User: How can a small helical protein grip a surface where greasy side chains lie among charges and exposed backbone? The target is a polysaccharide biosynthesis protein, possibly just one domain, from an unclassified Candidatus Omnitrophota organism, and the binder is a 64-residue minibinder.

Target: MKIGMISSEGGHLIEALNVIDAFRGHSVFSITYDVPHIKDFEDKRIERSYFVGMGKTRFRLFFRLLLGSFKFILVFASEKPDILFSTGSEIAIPAFYIGKYLFGAKLVFIETIAKFYEPSNTGKWIYPIADLFIVPWESLLRAYGGKAKHVGDLI

Starting binder: SKDKESLLEDYEDTKKMYAAARAPLRNLSSDDDDDDDDDGDDVRSRVRYLKRIIRIQYLIIEIL

Backbone model:
């Protein structure tokens, strides 16, 4: 299978790397934000890494969304992912909507360990379209609903 | 499909790795826990990690 790992930098990326071995023996590519020192990060389990820009202003937010959407389309047309997975944050929203509806990818989302009792904003946008929606805390099951699956006694 | 079969194979391999990693913990469950060194904590961390991977693989297989 071809697997797309979509994650913000920092803690979200570390959370994604903690579960990437679920795809051992498969081809994994990543998309993350283009931030200082991100290109010094290397992981043997990731075959190809792609980077998207971050907007700094409201007007640049529109261009960031437009250019980011185009980047996701180009990458997914090339890689043809079977599964997209993400631990957050907002980078997952455009990637997942494009990946599902334009490329037919299955969507796996894992809520951040930093959310104990309330959904993340990203989680709210992804929950309706996710094929698998994992929460690290049982307390989030009621906040999301019957589609959410708990995987957490291991954190 | 071949993709589902490949993930099932990975799932079974991870279960074997979990069983091997868990074997030392049978010996630790009857012991004083404060005198254990970092080896005990490393084993527990690997067991938790593999258990999480197994759970995620199982759930992904169900959506394929």
């Amino acid at each position: 299978m071809k697997i797309g790992m979509i994650s913000s930098e920092g803690g979200h990326l570390i959370e994604a790397l903690n579960v990437i071995d679920a795809f051992r023996g498969h081809s994994v590519f990543s998309i993350t934000y283009d931030v200082p020192h991100i290109k010094d990060f290397e992981d043997k389990r990731i075959e190809r890494s792609y980077f998207v820009g971050m907007g700094k202003t409201r007007f640049r937010l529109f261009f960031r969304l437009l250019l980011g959407s185009f980047k996701f389309i180009l990458v997914f047309a090339s890689e043809k992912p079977d599964i997209l997975f993400s631990t957050g944050s907002e980078i997952a929203i455009p990637a997942f909507y494009i990946g599902k509806y334009l490329f037919g990818a299955k969507l796996v989302f894992i809520e951040t360990i930093a959310k104990f009792y309330e959904p993340s904003n990203t989680g709210k946008w992804i929950y309706p379209i996710a094929d698998l929606f994992i929460v690290p805390w049982e307390s989030l099951l009621r906040a999301y609903g019957g589609k959410a699956k708990h995987v957490g006694d291991l954190i | 499909s071949k993709d589902k079969e490949s993930l099932l194979e990975d799932y079974e391999d991870t279960k074997k790795m979990y069983a091997a990693a868990r074997a030392p913990l049978r010996n630790l469950s009857s012991d004083d826990d404060d005198d254990d060194d970092d080896d005990g904590d490393d084993v527990r961390s690997r067991v938790r990690y593999l258990k999480r991977i197994i759970r995620i693989q199982y759930l992904i297989i169900e959506i394929l």

Reply: It has to cover nonpolar groups without leaving polar ones short of partners. The binder's third helix lies against target residues including Val19, Ala22, Phe23 and Leu132, while its first runs past the target's Met1, Arg24 and His26. All the complexes here are models, and the binding outcomes are predicted from them, not measured.

User: Does changing the binder's arginine 55 to lysine leave binding unchanged?

Reply: Yes, predicted binding is about the same. Arg55 rests on the target's Val151 and hydrogen-bonds to the backbone of its His150. Lysine keeps only the packing, so that bond seems dispensable. The starting design remains the running best.

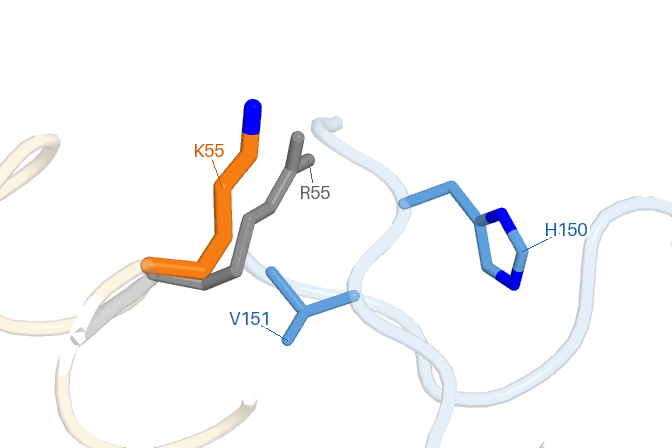
Arginine 55 to lysine by target His150 and Val151, with the old side chain gray, the new one orange and target residues blue. The close-ups each come from a single predicted structure, whose polar contacts are dashed; the discussion ignores those that don't recur across predictions.

User: Predict the effect of leucine 7 to methionine on complex formation.

Reply: Complex formation is predicted to be favoured. In the first helix, Leu7 touches the target's Met1, whereas methionine reaches Phe23 as well, probably because it is longer and more flexible. This variant becomes the running best.

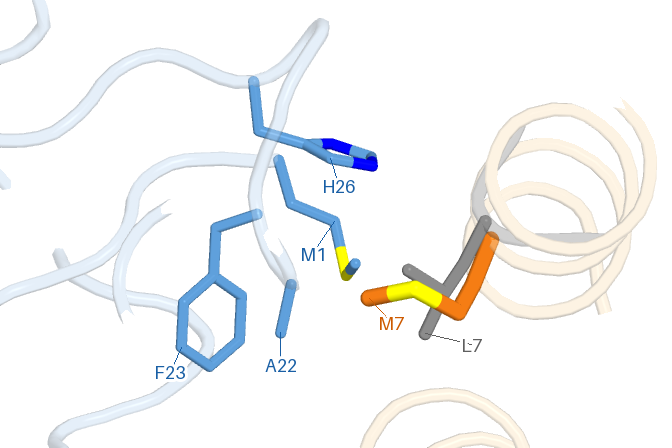
Leucine 7 to methionine, with target Met1, Ala22, Phe23 and His26.

User: Categorise methionine 7 to isoleucine: affinity-enhancing, affinity-reducing or affinity-neutral.

Reply: Affinity-reducing, by prediction. Isoleucine keeps the target's Met1 but loses Phe23. Like leucine, it is branched and shorter than methionine, which suggests that reach matters here beyond greasiness. Met7 stays.

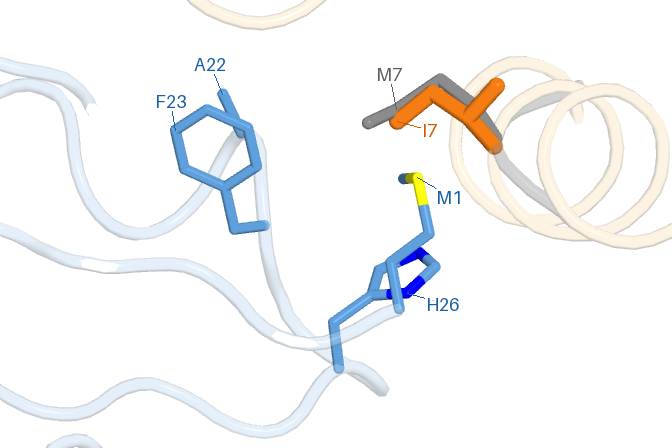
Methionine 7 to isoleucine, with target Met1, Ala22, Phe23 and His26.

User: Do serine 6 to tyrosine and glutamine 57 to aspartate together make the binder stick better?

Reply: No, predicted binding is far worse, and both are dropped. Ser6 only grazes the target's His26, while Gln57 lies against its Ala22 and hydrogen-bonds to that residue's backbone. Aspartate is shorter and normally cannot donate a hydrogen bond, but the variant has no reliable placement, and either replacement could be responsible.

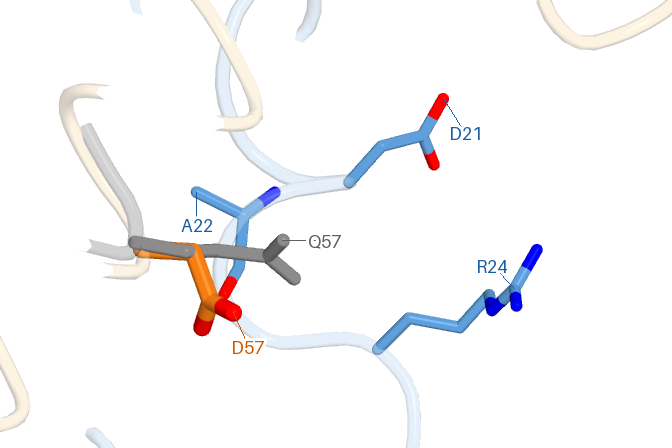
Glutamine 57 to aspartate, with target Asp21, Ala22 and Arg24.

User: Is binding unchanged by isoleucine 53 to histidine with leucine 59 to tyrosine?

Reply: No, it is predicted to fall sharply. Ile53 covers the target's Val19, Asp21 and Ala22, and Leu59 its Leu132, Ile134 and Lys149. Rings with polar groups may fit these largely greasy spots poorly, though the binder's position becomes uncertain and the effects cannot be separated. Neither is kept.

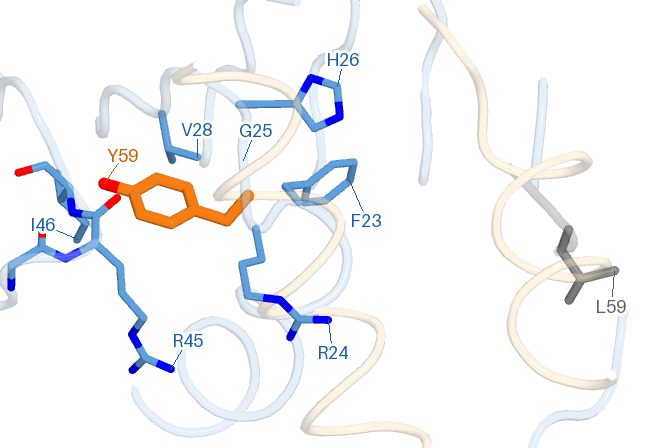
Leucine 59 to tyrosine, with the variant laid onto the earlier design's pose, near target Phe23, Arg24, His26 and Arg45.

User: What does isoleucine 60 to valine do to complex formation?

Reply: It is predicted to leave it essentially unaffected. Both side chains sit against the target's Phe23, so a slightly smaller hydrocarbon apparently serves. Elsewhere, the binder's Asp10 gains a backbone hydrogen bond with the target's Arg24, without evident benefit. The running best keeps Ile60.

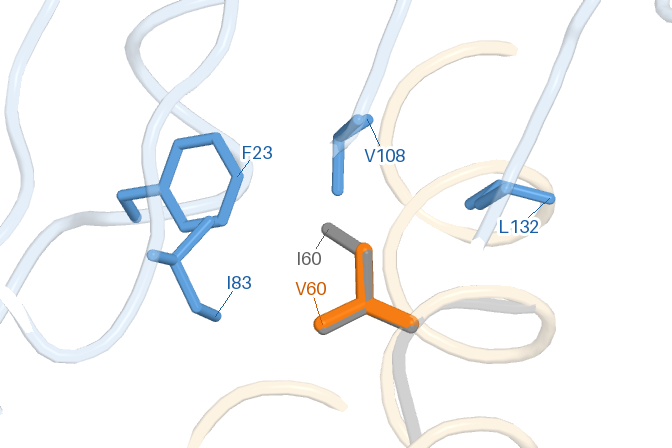
Isoleucine 60 to valine, with target Phe23, Ile83, Val108 and Leu132.

User: Is methionine 17 to arginine affinity-enhancing, affinity-reducing or affinity-neutral?

Reply: Affinity-neutral in the models. Methionine leans on the target's Arg24, and arginine does too, although it brings two positive charges close. Surrounding water may soften the repulsion. Met17 is retained.

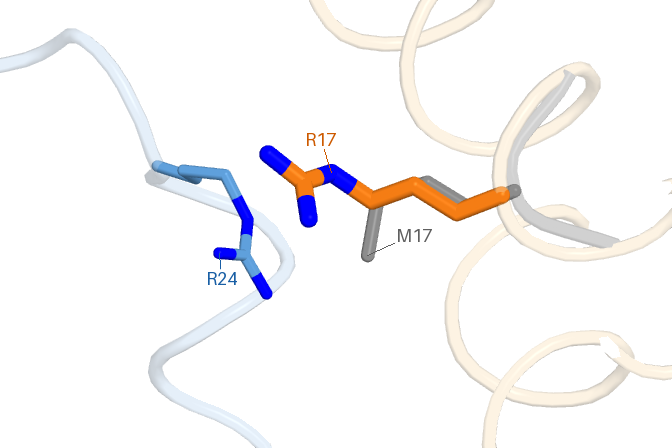
Methionine 17 to arginine, beside target Arg24.

User: Does glutamine 57 to threonine, on its own, improve binding?

Reply: No, it makes predicted binding worse. Threonine hardly meets the target's Ala22 and loses glutamine's hydrogen bond to that backbone, presumably because it is too short. A new backbone hydrogen bond between the binder's Ile63 and the target's Lys106 does not compensate. Gln57 stays.

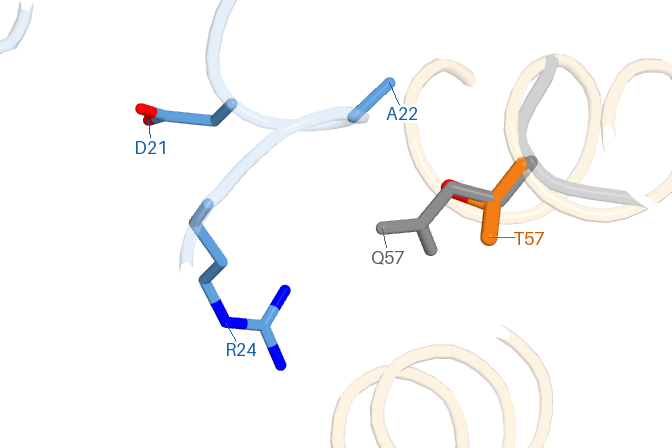
Glutamine 57 to threonine, with target Asp21, Ala22 and Arg24.

User: Does isoleucine 60 to arginine leave binding as it is?

Reply: No, computed binding drops steeply. Isoleucine nestles against the target's Phe23, but with arginine no dependable arrangement emerges. Since valine is tolerated, the likely trouble is forcing a long, charged side chain into nonpolar surroundings. The replacement is discarded.

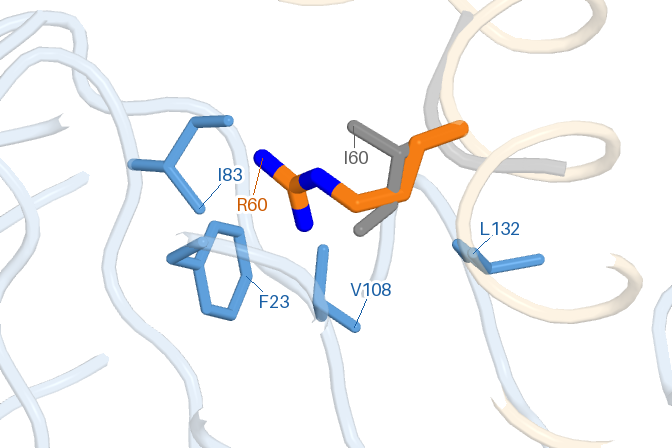
Isoleucine 60 to arginine, with the variant laid onto the earlier design's pose, near target Phe23, Ile83, Val108 and Leu132.

User: Predict how glutamine 57 to leucine with leucine 64 to asparagine affects complex formation.

Reply: It is predicted to be strongly disfavoured. Leucine cannot make Gln57's hydrogen bond to the target's Ala22, and asparagine puts a polar group where the binder's terminal Leu64 touches the target's Met1. Either could hurt, and the models give no trustworthy pose to settle it. The running best stands.

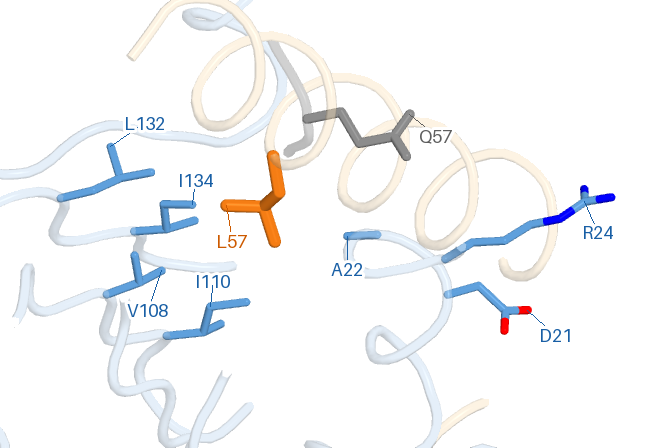
Glutamine 57 to leucine, with target residues including Asp21, Ala22, Arg24 and Leu132.

User: How would you categorise tyrosine 49 to histidine?

Reply: As affinity-enhancing, according to the prediction. Both rings lie against the target's Asp21 and hydrogen-bond to it, so the contacts do not explain the gain. His49 joins Met7 in the running best.

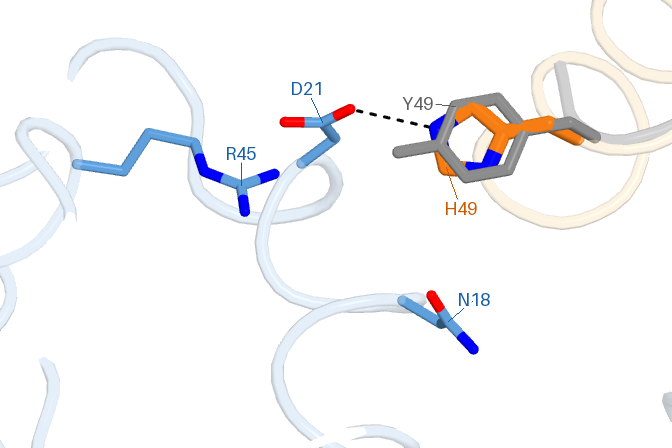
Tyrosine 49 to histidine, with target Asn18, Asp21 and Arg45.

User: Does isoleucine 56 to threonine make the binder stick better?

Reply: No, it is expected to bind less well. Ile56 spans the target's Val19, Ala22 and Ile134, while threonine keeps only Ala22. Nearby, the binder's Arg52 gains contact with target Val19 and a hydrogen bond to the Leu154 backbone, and the binder's Leu59 takes over target Val151 from Arg55. These shifts apparently cannot make up for a smaller, more polar residue in a greasy spot. Ile56 stays.

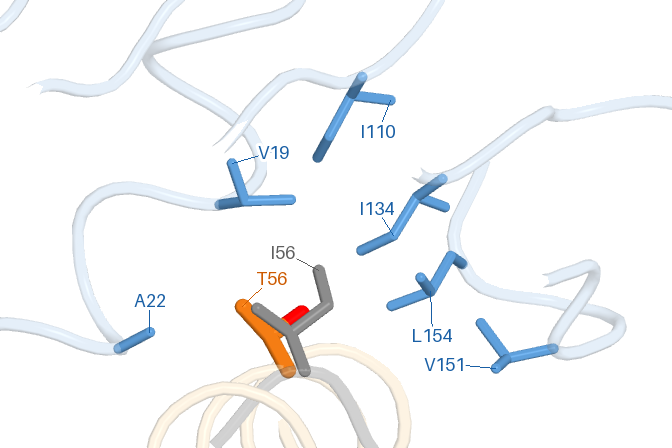
Isoleucine 56 to threonine, with target residues including Val19, Ala22 and Ile134.

User: Would isoleucine 56 to histidine leave binding unchanged?

Reply: No, predicted binding goes down a long way, and the replacement is dropped. Isoleucine's packing on the target's Val19, Ala22 and Ile134 gives way to an unresolved pose. With both a small and a bulky polar residue faring worse, this position seems to want a well-fitting hydrocarbon.

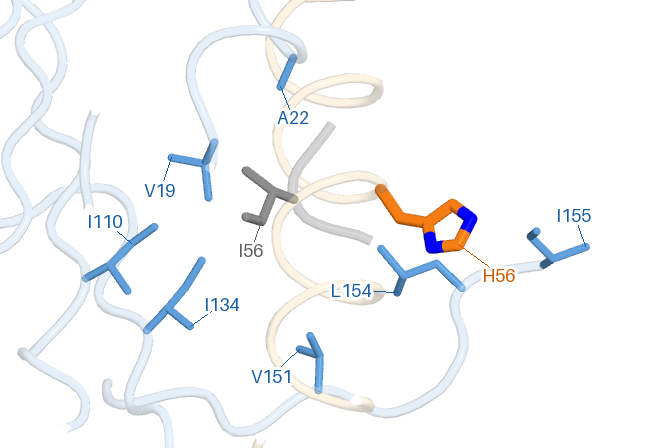
Isoleucine 56 to histidine, with target residues including Val19, Ala22, Ile134 and Val151.

User: Predict the outcome of aspartate 10 to threonine with arginine 52 to methionine.

Reply: Complex formation is predicted to be favoured. Like aspartate, Thr10 hydrogen-bonds to the target's His26, but it also packs against His26 and Arg24 and bonds to the Arg24 backbone. Arg52 only brushes the target's Val19, Val151 and Ile155 in the running best, whereas Met52 settles onto Val19, Asp153 and Leu154. Both plausibly fit more closely, but neither can be credited alone.

Meanwhile, the binder's Met7 loses target Phe23, and its His49 trades target Asp21 for Asn18, so those earlier contacts appear not to be essential. Both replacements enter the running best.

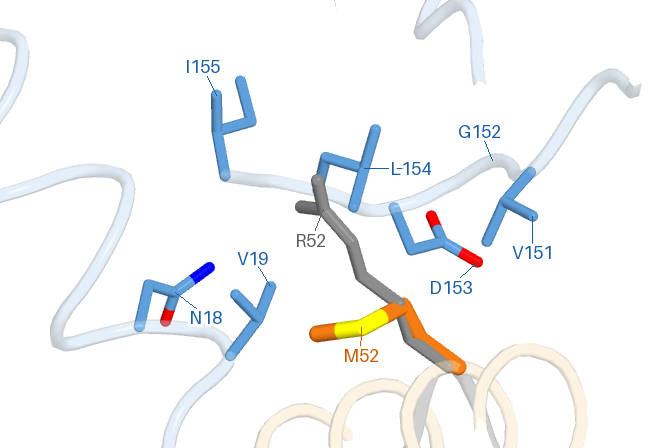
Arginine 52 to methionine, with target residues including Val19, Asp153 and Leu154.

User: Which category fits aspartate 32 to serine?

Reply: Affinity-neutral, as computed. This position in the binder's second helix makes no lasting target contact with either side chain, which probably explains why losing the charge matters little. Asp32 remains.

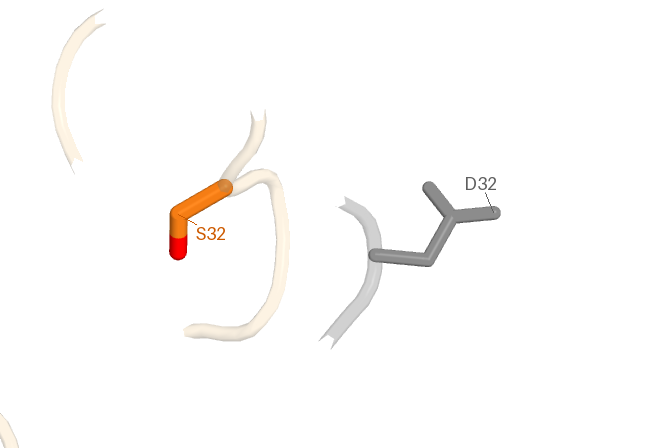
Aspartate 32 to serine, with the old binder laid onto the new pose and no target residue close enough to draw.

User: Does isoleucine 53 to leucine help the binder stick?

Reply: No, predicted binding stays roughly where it is. Leucine covers the same target residues, Val19, Asp21 and Ala22, suggesting that the branch point matters little at equal size and greasiness. The running best keeps Ile53.

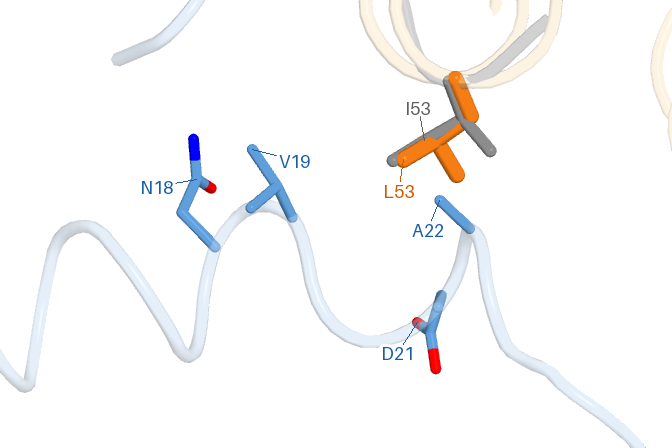
Isoleucine 53 to leucine, with target Asn18, Val19, Asp21 and Ala22.

User: Do aspartate 3 to glutamine and glutamine 57 to lysine leave binding unchanged?

Reply: No, predicted binding is much weaker. Gln3 still touches the target's Met1 and removes a like-charge pairing with its Asp82, while Lys57 preserves both the packing and the backbone hydrogen bond at target Ala22. The binder's Ile56 picks up Ala22, and its Thr10 loses the bond to the target's Arg24 backbone. These contacts do not readily explain so large a drop, nor can it be assigned to one replacement. Neither is kept.

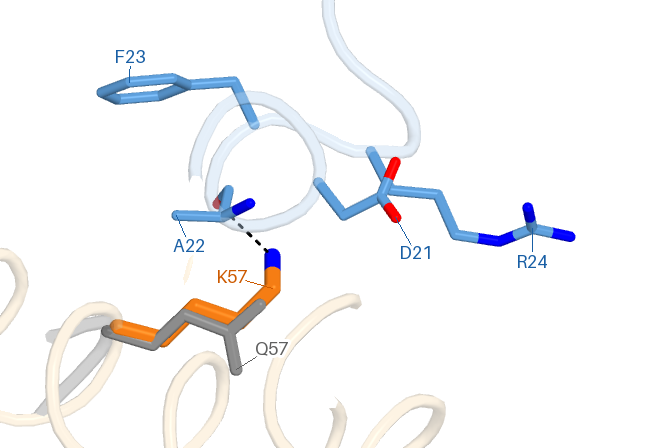
Glutamine 57 to lysine, with target Asp21, Ala22, Phe23 and Arg24.

User: Which design is best overall, and what does this target want?

Reply: The best carries leucine 7 to methionine, aspartate 10 to threonine, tyrosine 49 to histidine and arginine 52 to methionine. It is predicted to bind far better than the start, with a confidently modelled interface.

Final binder: SKDKESMLETYEDTKKMYAAARAPLRNLSSDDDDDDDDDGDDVRSRVRHLKMIIRIQYLIIEIL

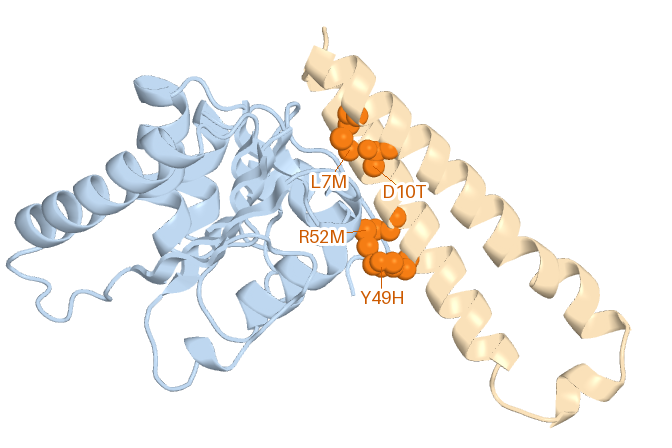
The whole final complex, with the target pale blue, the binder pale orange and side chains that differ from the start as orange spheres.

The predictions favour a nonpolar face on the binder's third helix: isoleucine or leucine at 53 over target Val19 and Ala22, isoleucine at 56 against Val19 and Ile134, and isoleucine or valine at 60 on Phe23. Binder Leu59 extends this face across target Leu132 and Ile134, though it is never varied alone. At binder position 57 they favour glutamine, which bonds to the target's Ala22 backbone; every variant replacing it fares worse, although only threonine is tried singly.

Around that core, they favour methionine at binder position 7 beside target Met1, histidine at 49, and, as a pair, threonine at 10 by target Arg24 and His26 with methionine at 52 on Val19 and Leu154. Binder positions 17, 32 and 55 tolerate the replacements tried. The models argue against polar side chains at 56, a long charged one at 60, and a short one at 57.